Reading a minibinder interface, one variant at a time

The target is SsrA-binding protein from Actinomycetota.

Target sequence: MSEANDRTVATNRRARHAFDLLDTWEAGLVLRGSEVKSLRDAKVQITESFGRPENGEIWLLGLHISPYSMSGGEGMGHDPDRPRKLLLHRAEIRRITERMNLEGLSLIPLRLYFKAGHAKVEIALARGRKLHDKRQALARREADREADRAMARGRRR

Starting binder sequence: EKSMREQLKEAIEALVEANPDLQSIKDELLDGPTDQDLYQLLANLVDYSDDDDEVLEKAKEVIEKYENQ

Co-folded model of the target and the binder:
Amino acid sequence: MSEANDRTVATNRRARHAFDLLDTWEAGLVLRGSEVKSLRDAKVQITESFGRPENGEIWLLGLHISPYSMSGGEGMGHDPDRPRKLLLHRAEIRRITERMNLEGLSLIPLRLYFKAGHAKVEIALARGRKLHDKRQALARREADREADRAMARGRRR
Amino acid sequence: EKSMREQLKEAIEALVEANPDLQSIKDELLDGPTDQDLYQLLANLVDYSDDDDEVLEKAKEVIEKYENQ
Repeated sequence: MSEANDRTVATNRRARHAFDLLDTWEAGLVLRGSEVKSLRDAKVQITESFGRPENGEIWLLGLHISPYSMSGGEGMGHDPDRPRKLLLHRAEIRRITERMNLEGLSLIPLRLYFKAGHAKVEIALARGRKLHDKRQALARREADREADRAMARGRRR
Repeated sequence: EKSMREQLKEAIEALVEANPDLQSIKDELLDGPTDQDLYQLLANLVDYSDDDDEVLEKAKEVIEKYENQ
């Protein structure tokens, strides 16, 4: 069953309808303290999120974690839509990246949970289907570019 | 004598230097995380470090020191 402090925070039910799911991995999720607090209250939206390899790392994009600004006042929260680094073993990163490139697969989060006090995400390689898979991939790339540009501007300023 | 905060930061930086796939972690150190934040980050990174027994063992020592204070 579950271990102590192992509990699900969010499940991506849409993924099972939109994709054929292939191999899965458990990844760590790099969070800031305020984001962890929001996750413990289940203030997260996972269904529009996706993984993206970049420069030897894998990022989770489109993950919305609501601000946790109870008593902190001005400027104590986090950017709810920032890209977040996934932690994976180096061989896993290479394998996922290679398969995404060679087989045209997407990387989709299935479940966000706490295990031994740390946030984890179950991610899957996923094959898009239907005639418009290219259109969905293109739209995701465009949204991804906008998020990256917004994050870069916001972080530097 | 190094503070706990310095020991946590140094352990994280050593892991990042030894693991190219952790390069972006440098950005997580910029916004003045608390000691608890640094500890949680270090513990999380240790779970996914692939090699370098000396750097990894030092990180584990710092984690234990934090947990036992």

All structures and all gains or losses in binding described here are computed, and none has been checked by experiment.

What does Asp47Tyr + Asp50Trp do to the starting binder, our first baseline? Asp47 forms a salt bridge with the target's Lys120, and loop residue Asp50 hydrogen bonds to its His89 and Arg90 backbone.

Result: The variant is a much poorer predicted binder and cannot be placed reliably on the target. Aromatic rings probably suit these polar sites badly, though either mutation could be responsible.

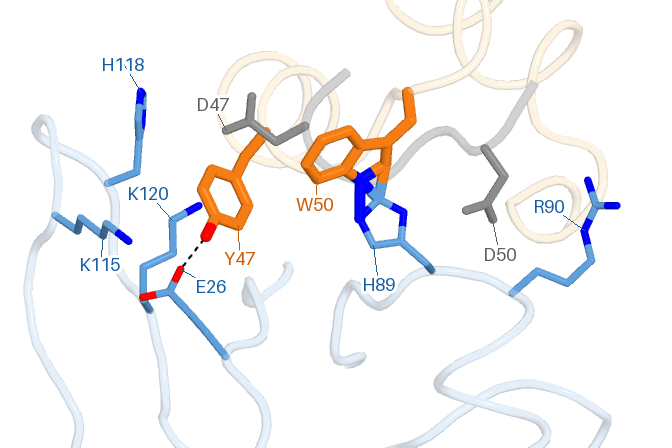
Asp47Tyr + Asp50Trp near the target's His89, Arg90 and Lys120, with old side chains gray, new ones orange and target residues blue. Each close-up shows one of several predicted models, with close polar atoms joined by dashes; a bond that most other predictions lack is treated as absent in the text.

What about Asp21Glu? This binder loop residue forms a salt bridge with the target's Arg90, touches Ile93 and makes a backbone hydrogen bond to Lys85.

Result: This is a better predicted binder and becomes the baseline. Glu21 keeps those contacts and also lies against Arg90. Its extra methylene probably improves the fit, even though the binder's Asp31 and Asp51 lose their salt bridges.

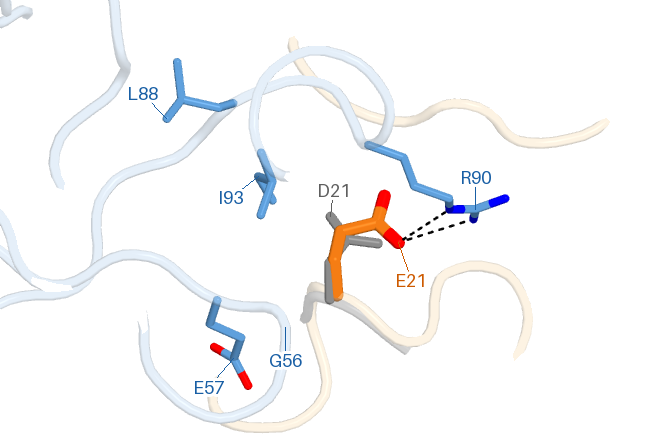
Asp21Glu near the target's Arg90 and Ile93.

How does Asn19Tyr + Glu28Asn fare? Loop residue Asn19 hydrogen bonds to the target's Arg90. Glu28, in the binder's second helix, rests on the target's Val30 and forms salt bridges with Arg32 and Arg82.

Result: A much poorer predicted binder emerges, with no dependable bound structure. Removing the charge that pairs with Arg32 and Arg82 is a plausible cause, but Tyr19 may contribute.

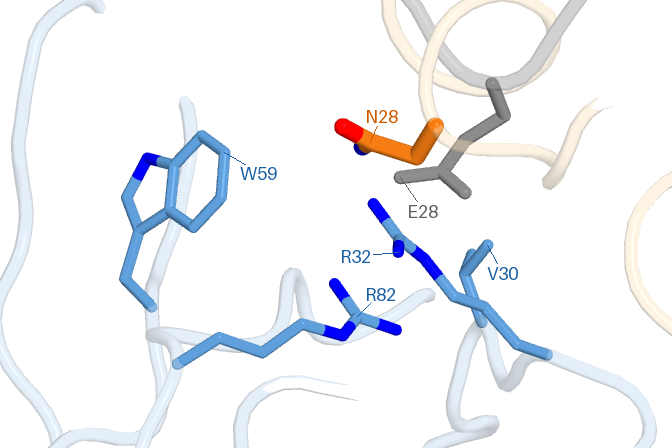
Glu28Asn near the target's Val30, Arg32 and Arg82.

What follows from Gln23Glu + Ile25Val + Glu28Pro + Gln40Asn? On the target, Gln23 grazes Glu57, Ile25 touches Val30 and Lys85, Glu28 pairs with Arg32 and Arg82, and Gln40 hydrogen bonds to His118.

Result: The variant is a poorer predicted binder. Pro28 touches the target's Leu31 and Arg32 but cannot form salt bridges, while the other new residues make little or no contact. The lost charge and a proline within a helix are likely liabilities, though neither is isolated here.

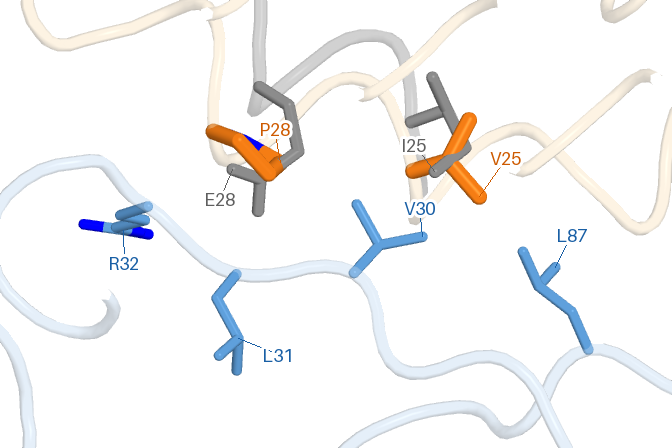
Glu28Pro and Ile25Val near the target's Val30, Leu31 and Arg32, with the old binder overlaid on the new pose.

How does Glu28Asp + Asp50Thr compare? Glu28 reaches the target's Arg32 and Arg82, while Asp50 hydrogen bonds to its His89 and Arg90 backbone.

Result: This one is a much poorer predicted binder, and its placement is uncertain. Asp28 keeps the charge but may fall short of the arginines, and Thr50 gives up a carboxylate. Either could explain the loss.

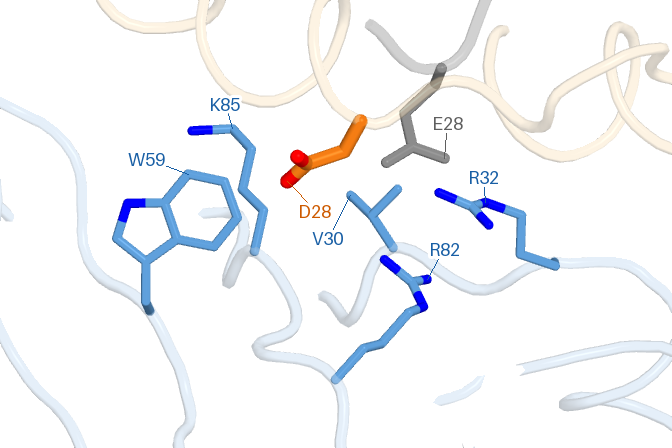
Glu28Asp, overlaid on the earlier pose, near the target's Arg32 and Arg82.

What happens with Leu22Phe + Asn44Leu + Tyr48Glu + Asp51Ser? Leu22 and Asp51 make little or no contact. In the binder's third helix, Asn44 touches the target's Leu87 and hydrogen bonds to the Leu29 backbone. Tyr48 covers the target's Ala27, Gly28, Leu87 and Leu88, hydrogen bonding to Gly28 and Lys120.

Result: The combination is a much poorer predicted binder without a credible pose. Putting a charge on the largely nonpolar patch under Tyr48 seems costly, although the other mutations share the suspicion.

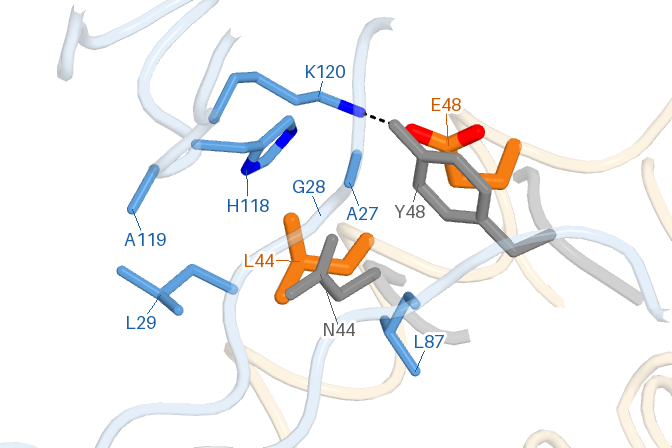
Tyr48Glu and Asn44Leu near the target's Gly28, Leu29, Leu87 and Lys120.

What does Ser24Asn do alone? Ser24, in the binder's second helix, hydrogen bonds to the target's Glu57 through both backbone and side chain, and touches Trp59.

Result: It yields a much poorer predicted binder. Asn24 still meets Trp59, but the bonds to Glu57 disappear, and the binder's Asn44 loses its bond to the target's Leu29. The site appears to suit a small hydroxyl group better than a longer amide.

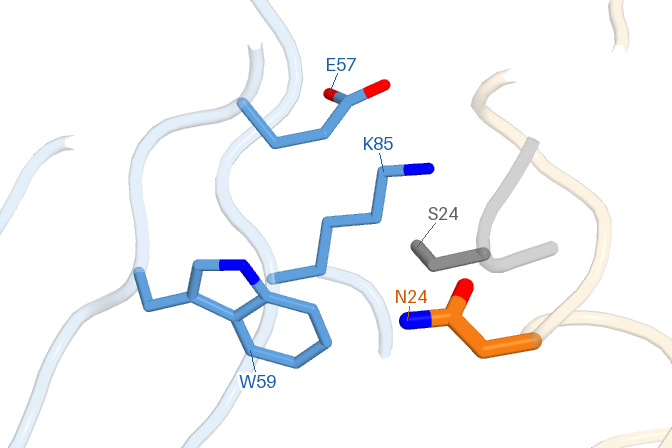
Ser24Asn near the target's Glu57, Trp59 and Lys85.

Where does Asn19Gln + Glu21Val lead? Both binder residues engage the target's Arg90, Asn19 by a hydrogen bond and Glu21 by a salt bridge.

Result: The variant is a much poorer predicted binder. Gln19 only brushes Arg90. Val21 keeps the backbone bond to the target's Lys85 but touches Gly56 instead of Arg90 and Ile93. Loosening the hold on Arg90 is the likely cost.

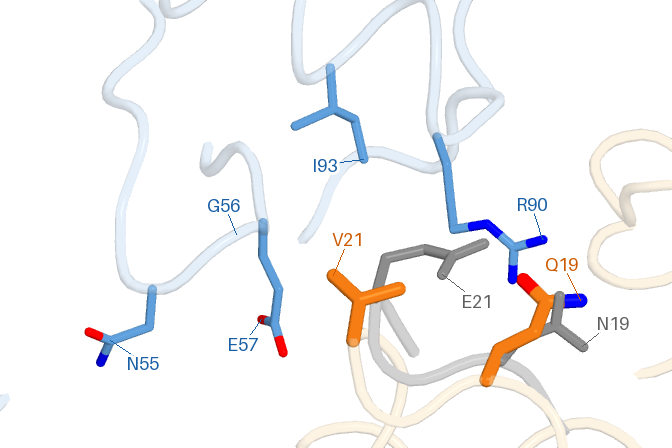
Glu21Val + Asn19Gln near the target's Gly56, Arg90 and Ile93.

What about Ser24Thr + Ile25Met + Glu28Lys + Asn44Tyr? In that order, the old residues contact the target's Glu57, Val30, Arg32 and Leu29, among others.

Result: This too is a much poorer predicted binder, with no trustworthy pose. Lys28 would bring positive charge toward the target's Arg32 and Arg82, and Tyr44 may crowd its site, but their effects cannot be separated.

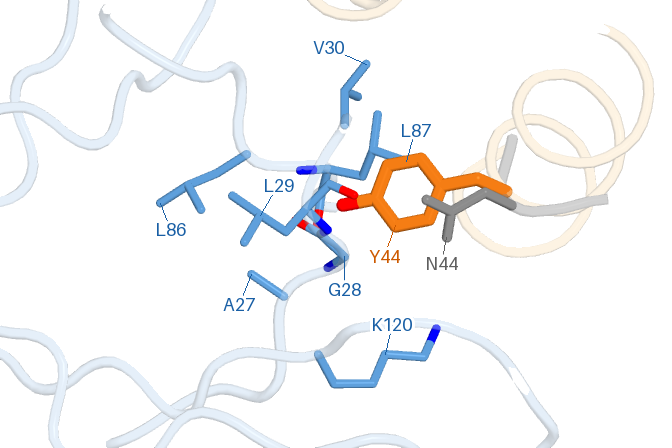
Asn44Tyr, overlaid on the earlier pose, near the target's Leu29, Val30 and Leu87.

What difference does Tyr48Phe make? It removes only the hydroxyl from a binder residue that covers the target's Leu87 and Leu88 and hydrogen bonds to Lys120 and the Gly28 backbone.

Result: The variant is a poorer predicted binder. Phe48 covers the same patch and gains a backbone bond to the target's His89, but the bonds to Gly28 and Lys120 are gone. The hydroxyl seems to add something that the ring cannot supply.

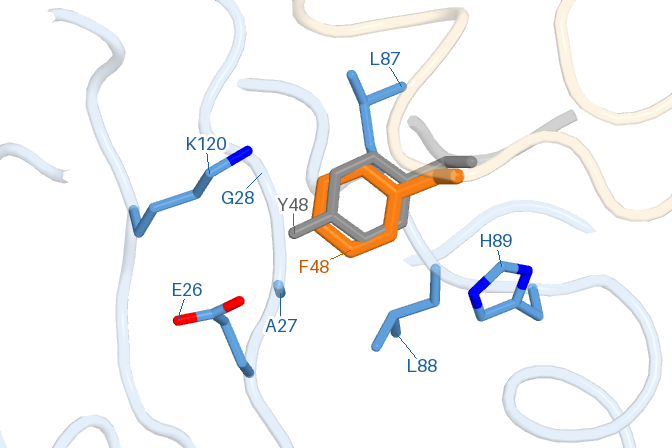
Tyr48Phe near the target's Gly28, Leu87, Leu88 and Lys120.

How does Glu21Asp + Leu22Lys + Gln23Leu + Leu45Lys turn out? Glu21 pairs with the target's Arg90, Leu22 skims Lys85 and Leu87, Gln23 grazes Glu57, and Leu45 rests against Leu87.

Result: It is a much poorer predicted binder, and no convincing complex forms. Asp21 undoes the earlier gain, yet the starting design bound in the model with that residue. Lysines replacing leucines near the target's Leu87 probably add to the damage.

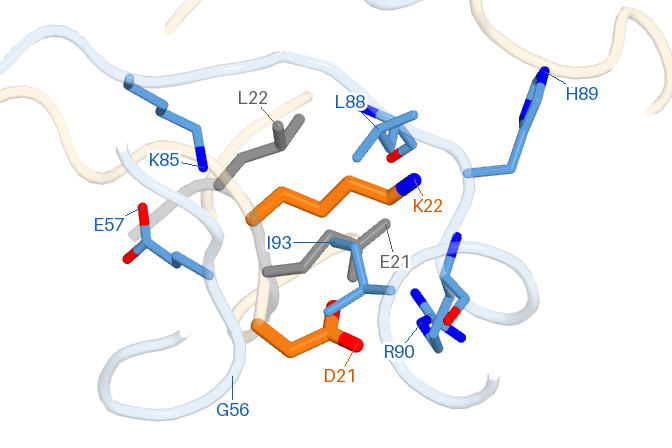
Glu21Asp and Leu22Lys, overlaid on the earlier pose, near the target's Lys85 and Arg90.

What happens when Glu21Val + Tyr48Phe are combined? Glu21 holds the target's Arg90, and Tyr48 bonds to its Gly28 and Lys120.

Result: Together they make a much poorer predicted binder. Both residues still touch the target, but those polar contacts vanish. Since Tyr48Phe alone costs less, losing the acid at position 21 probably deepens the decline.

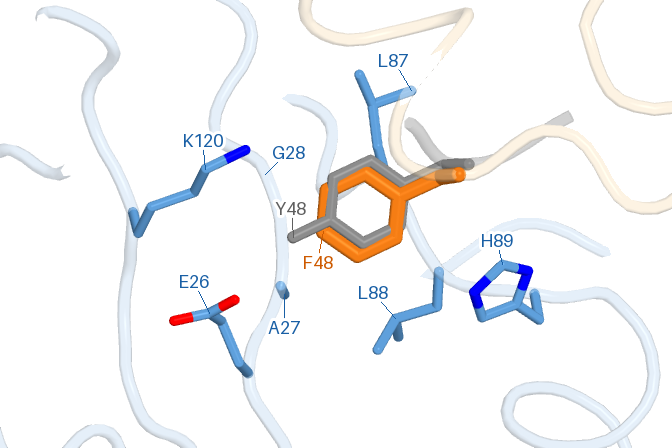
Tyr48Phe near the target's Ala27, Gly28, Leu87 and Lys120.

What comes of Asn44Gln + Asp47Glu, which lengthens each side chain by a methylene? Asn44 meets the target's Leu29 backbone and Leu87, and Asp47 pairs with Lys120.

Result: The variant is a better predicted binder and becomes the baseline. Gln44 lacks the Leu29 bond in this model but touches the target's Leu87 and His118. Glu47 keeps the salt bridge despite nearing the target's like-charged Glu26, and the binder's Asp51 pairs with Arg90 again. Extra reach may help, though neither mutation can be credited alone.

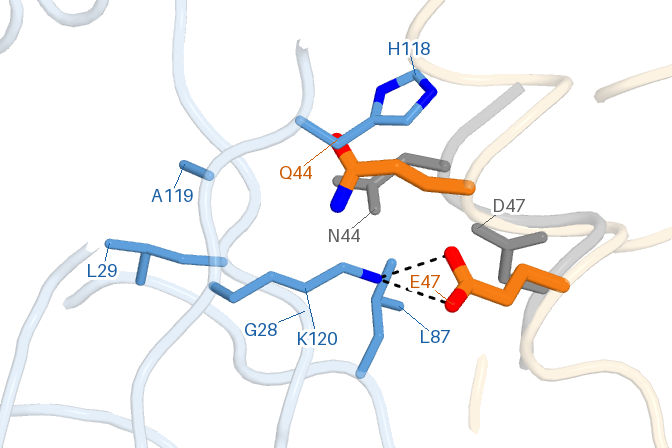
Asn44Gln + Asp47Glu near the target's Leu87, His118 and Lys120.

What does Asp50Gly do? This binder loop residue lies against the target's His89 and Arg90, hydrogen bonding to the histidine and to the arginine's backbone.

Result: One mutation is enough to give a much poorer predicted binder with no reliable pose. Glycine has no side chain to make these bonds and may loosen the loop, which suggests that Asp50 is an anchor.

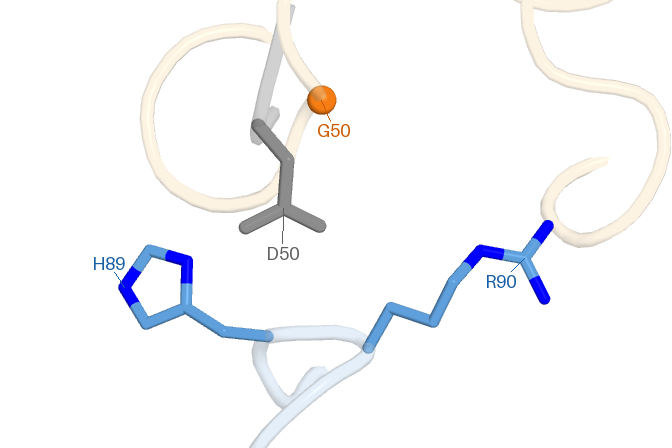
Asp50Gly near the target's His89 and Arg90.

How does Gln44Lys + Tyr48Trp compare? Gln44 touches the target's Leu87 and His118, while Tyr48 spans the patch from Gly28 to His89 and bonds to Lys120.

Result: This is a much poorer predicted binder that finds no settled position. Tryptophan is bulkier and lacks the hydroxyl, and Lys44 might be repelled by the target's Lys120. Either could be at fault.

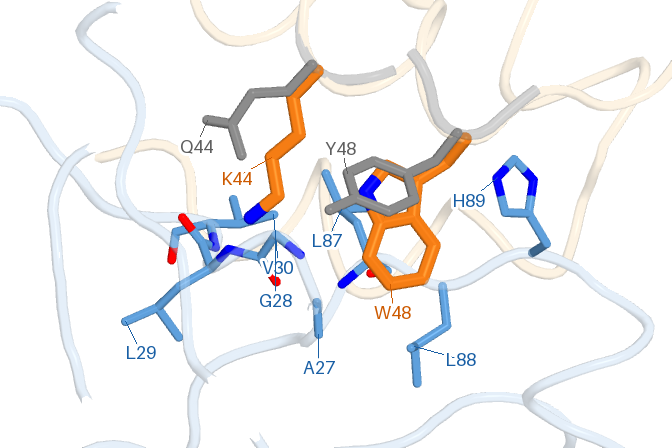
Tyr48Trp + Gln44Lys, overlaid on the earlier pose, near the target's Gly28, Leu87 and His89.

What about Asp37Glu + Gln44Leu + Tyr48Leu + Ser49Pro? Asp37 and Ser49 lightly touch the target's Gly33 and His89, respectively, while Gln44 and Tyr48 both lie against Leu87.

Result: The variant is a much poorer predicted binder, and its pose is unresolved. The leucines offer no side-chain hydrogen bonds, and proline may distort the loop carrying the binder's Asp50, but no single cause is established.

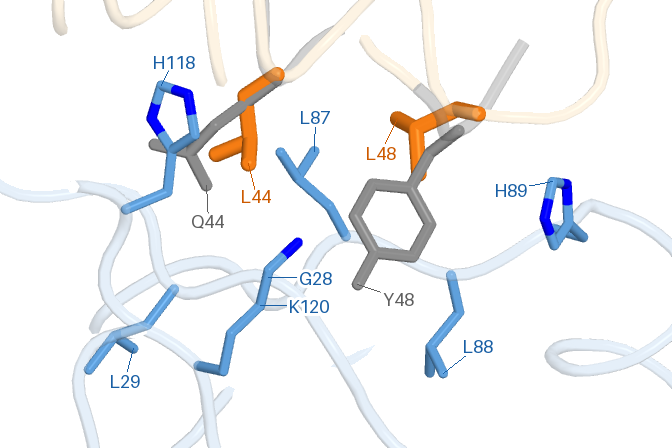
Tyr48Leu and Gln44Leu, overlaid on the earlier pose, near the target's Gly28, Leu87 and Lys120.

What follows from Ser3Thr + Ile25Val + Asp31Lys + Gln40Asn? Ser3 and Asp31 have no lasting contact with the target. Ile25 touches its Val30 and Lys85, and Gln40 its His118.

Result: A better predicted binder emerges and becomes the baseline. Thr3 stays clear of the target, Val25 keeps only Lys85, Asn40 grazes His118, and Lys31 lies against Arg32 despite their like charges. These contacts do not explain the gain. Val25 and Asn40 also appeared with Glu28Pro, so their acceptance here points toward Pro28 or Glu23 in that earlier loss.

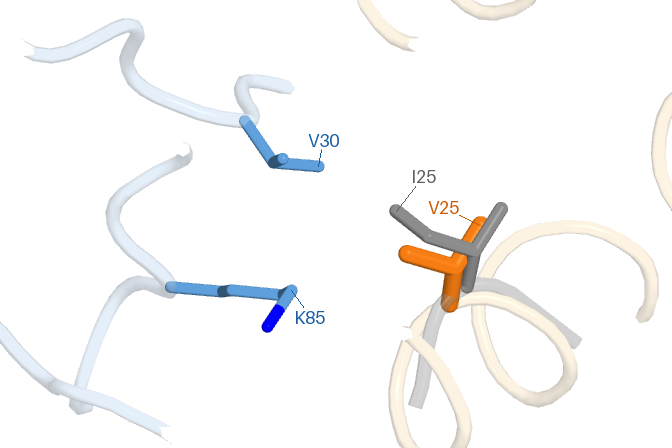
Ile25Val near the target's Val30 and Lys85.

What does Glu28Gly do alone? Glu28 still rests on the target's Val30 and pairs with Arg32 and Arg82.

Result: It makes a much poorer predicted binder. Gly28 has no lasting contact, and the binder's Lys31 also leaves the target's Arg32. The long acidic side chain appears to secure this region, consistent with every other replacement tried here, although glycine may also weaken the helix.

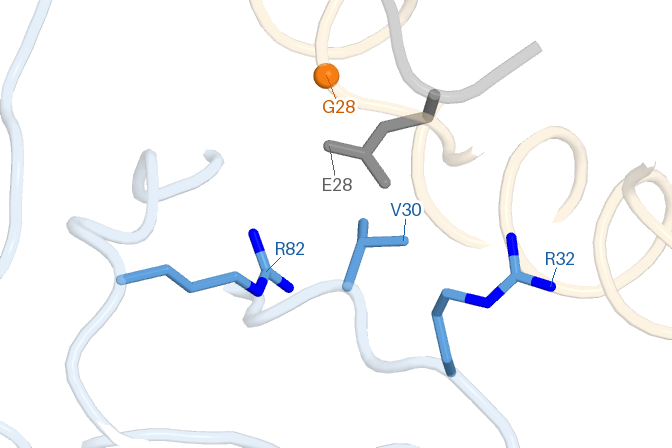
Glu28Gly near the target's Val30, Arg32 and Arg82.

How does Lys31Thr + Leu45Phe fare? Loop residue Lys31 lies against the target's Arg32, and Leu45, in the third helix, against its Leu87.

Result: The variant is a much poorer predicted binder. Thr31 leaves the target while Phe45 keeps Leu87, and the binder's Glu21, Ser24 and Glu28 each lose contact with part of their sites. The larger ring may shift the binder, though Thr31 could also contribute.

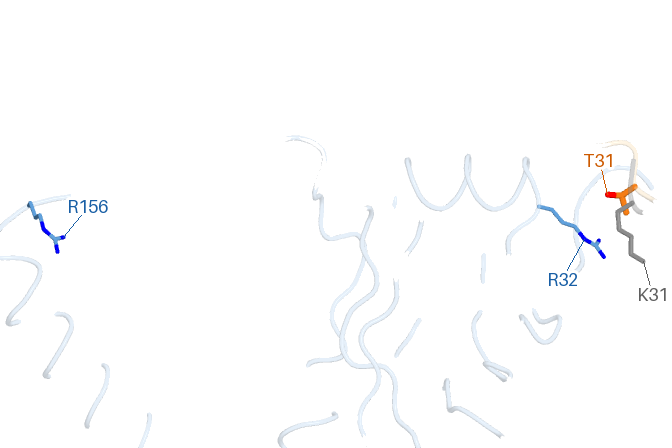
Lys31Thr near the target's Arg32 and Arg156.

The best design overall carries Ser3Thr + Asp21Glu + Ile25Val + Asp31Lys + Gln40Asn + Asn44Gln + Asp47Glu. It is a much better predicted binder than the start, and its interface is modelled with confidence.

Final binder sequence: EKTMREQLKEAIEALVEANPELQSVKDELLKGPTDQDLYNLLAQLVEYSDDDDEVLEKAKEVIEKYENQ

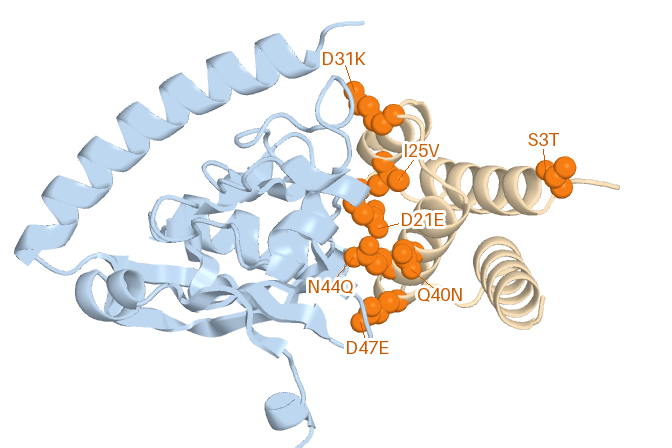
The final complex, with the target pale blue, the binder pale orange and side chains that differ from the start as orange spheres.

For this target, the predictions favor acidic binder residues with enough reach to meet its basic ones: Glu21 at Arg90, Glu28 at Arg32 and Arg82, and, less certainly, Glu47 at Lys120. They also favor a small serine at binder position 24 for the target's Glu57, and aspartate at position 50 for its His89. Binder position 48 does best with tyrosine, whose ring covers the patch around the target's Leu87 while its hydroxyl bonds to Gly28 and Lys120.

The supporting positions are less firmly established. The preferred design has Asn19 bonding to the target's Arg90, Leu45 against Leu87, and Gln44, which in the final model touches Leu87 and His118 and bonds to the Leu29 backbone.

The predictions argue against removing the acids at binder positions 21, 28 and 50, enlarging Ser24 or replacing Tyr48. Variants with bulky or positively charged residues at positions 44 and 45 also fare badly, though always alongside other mutations.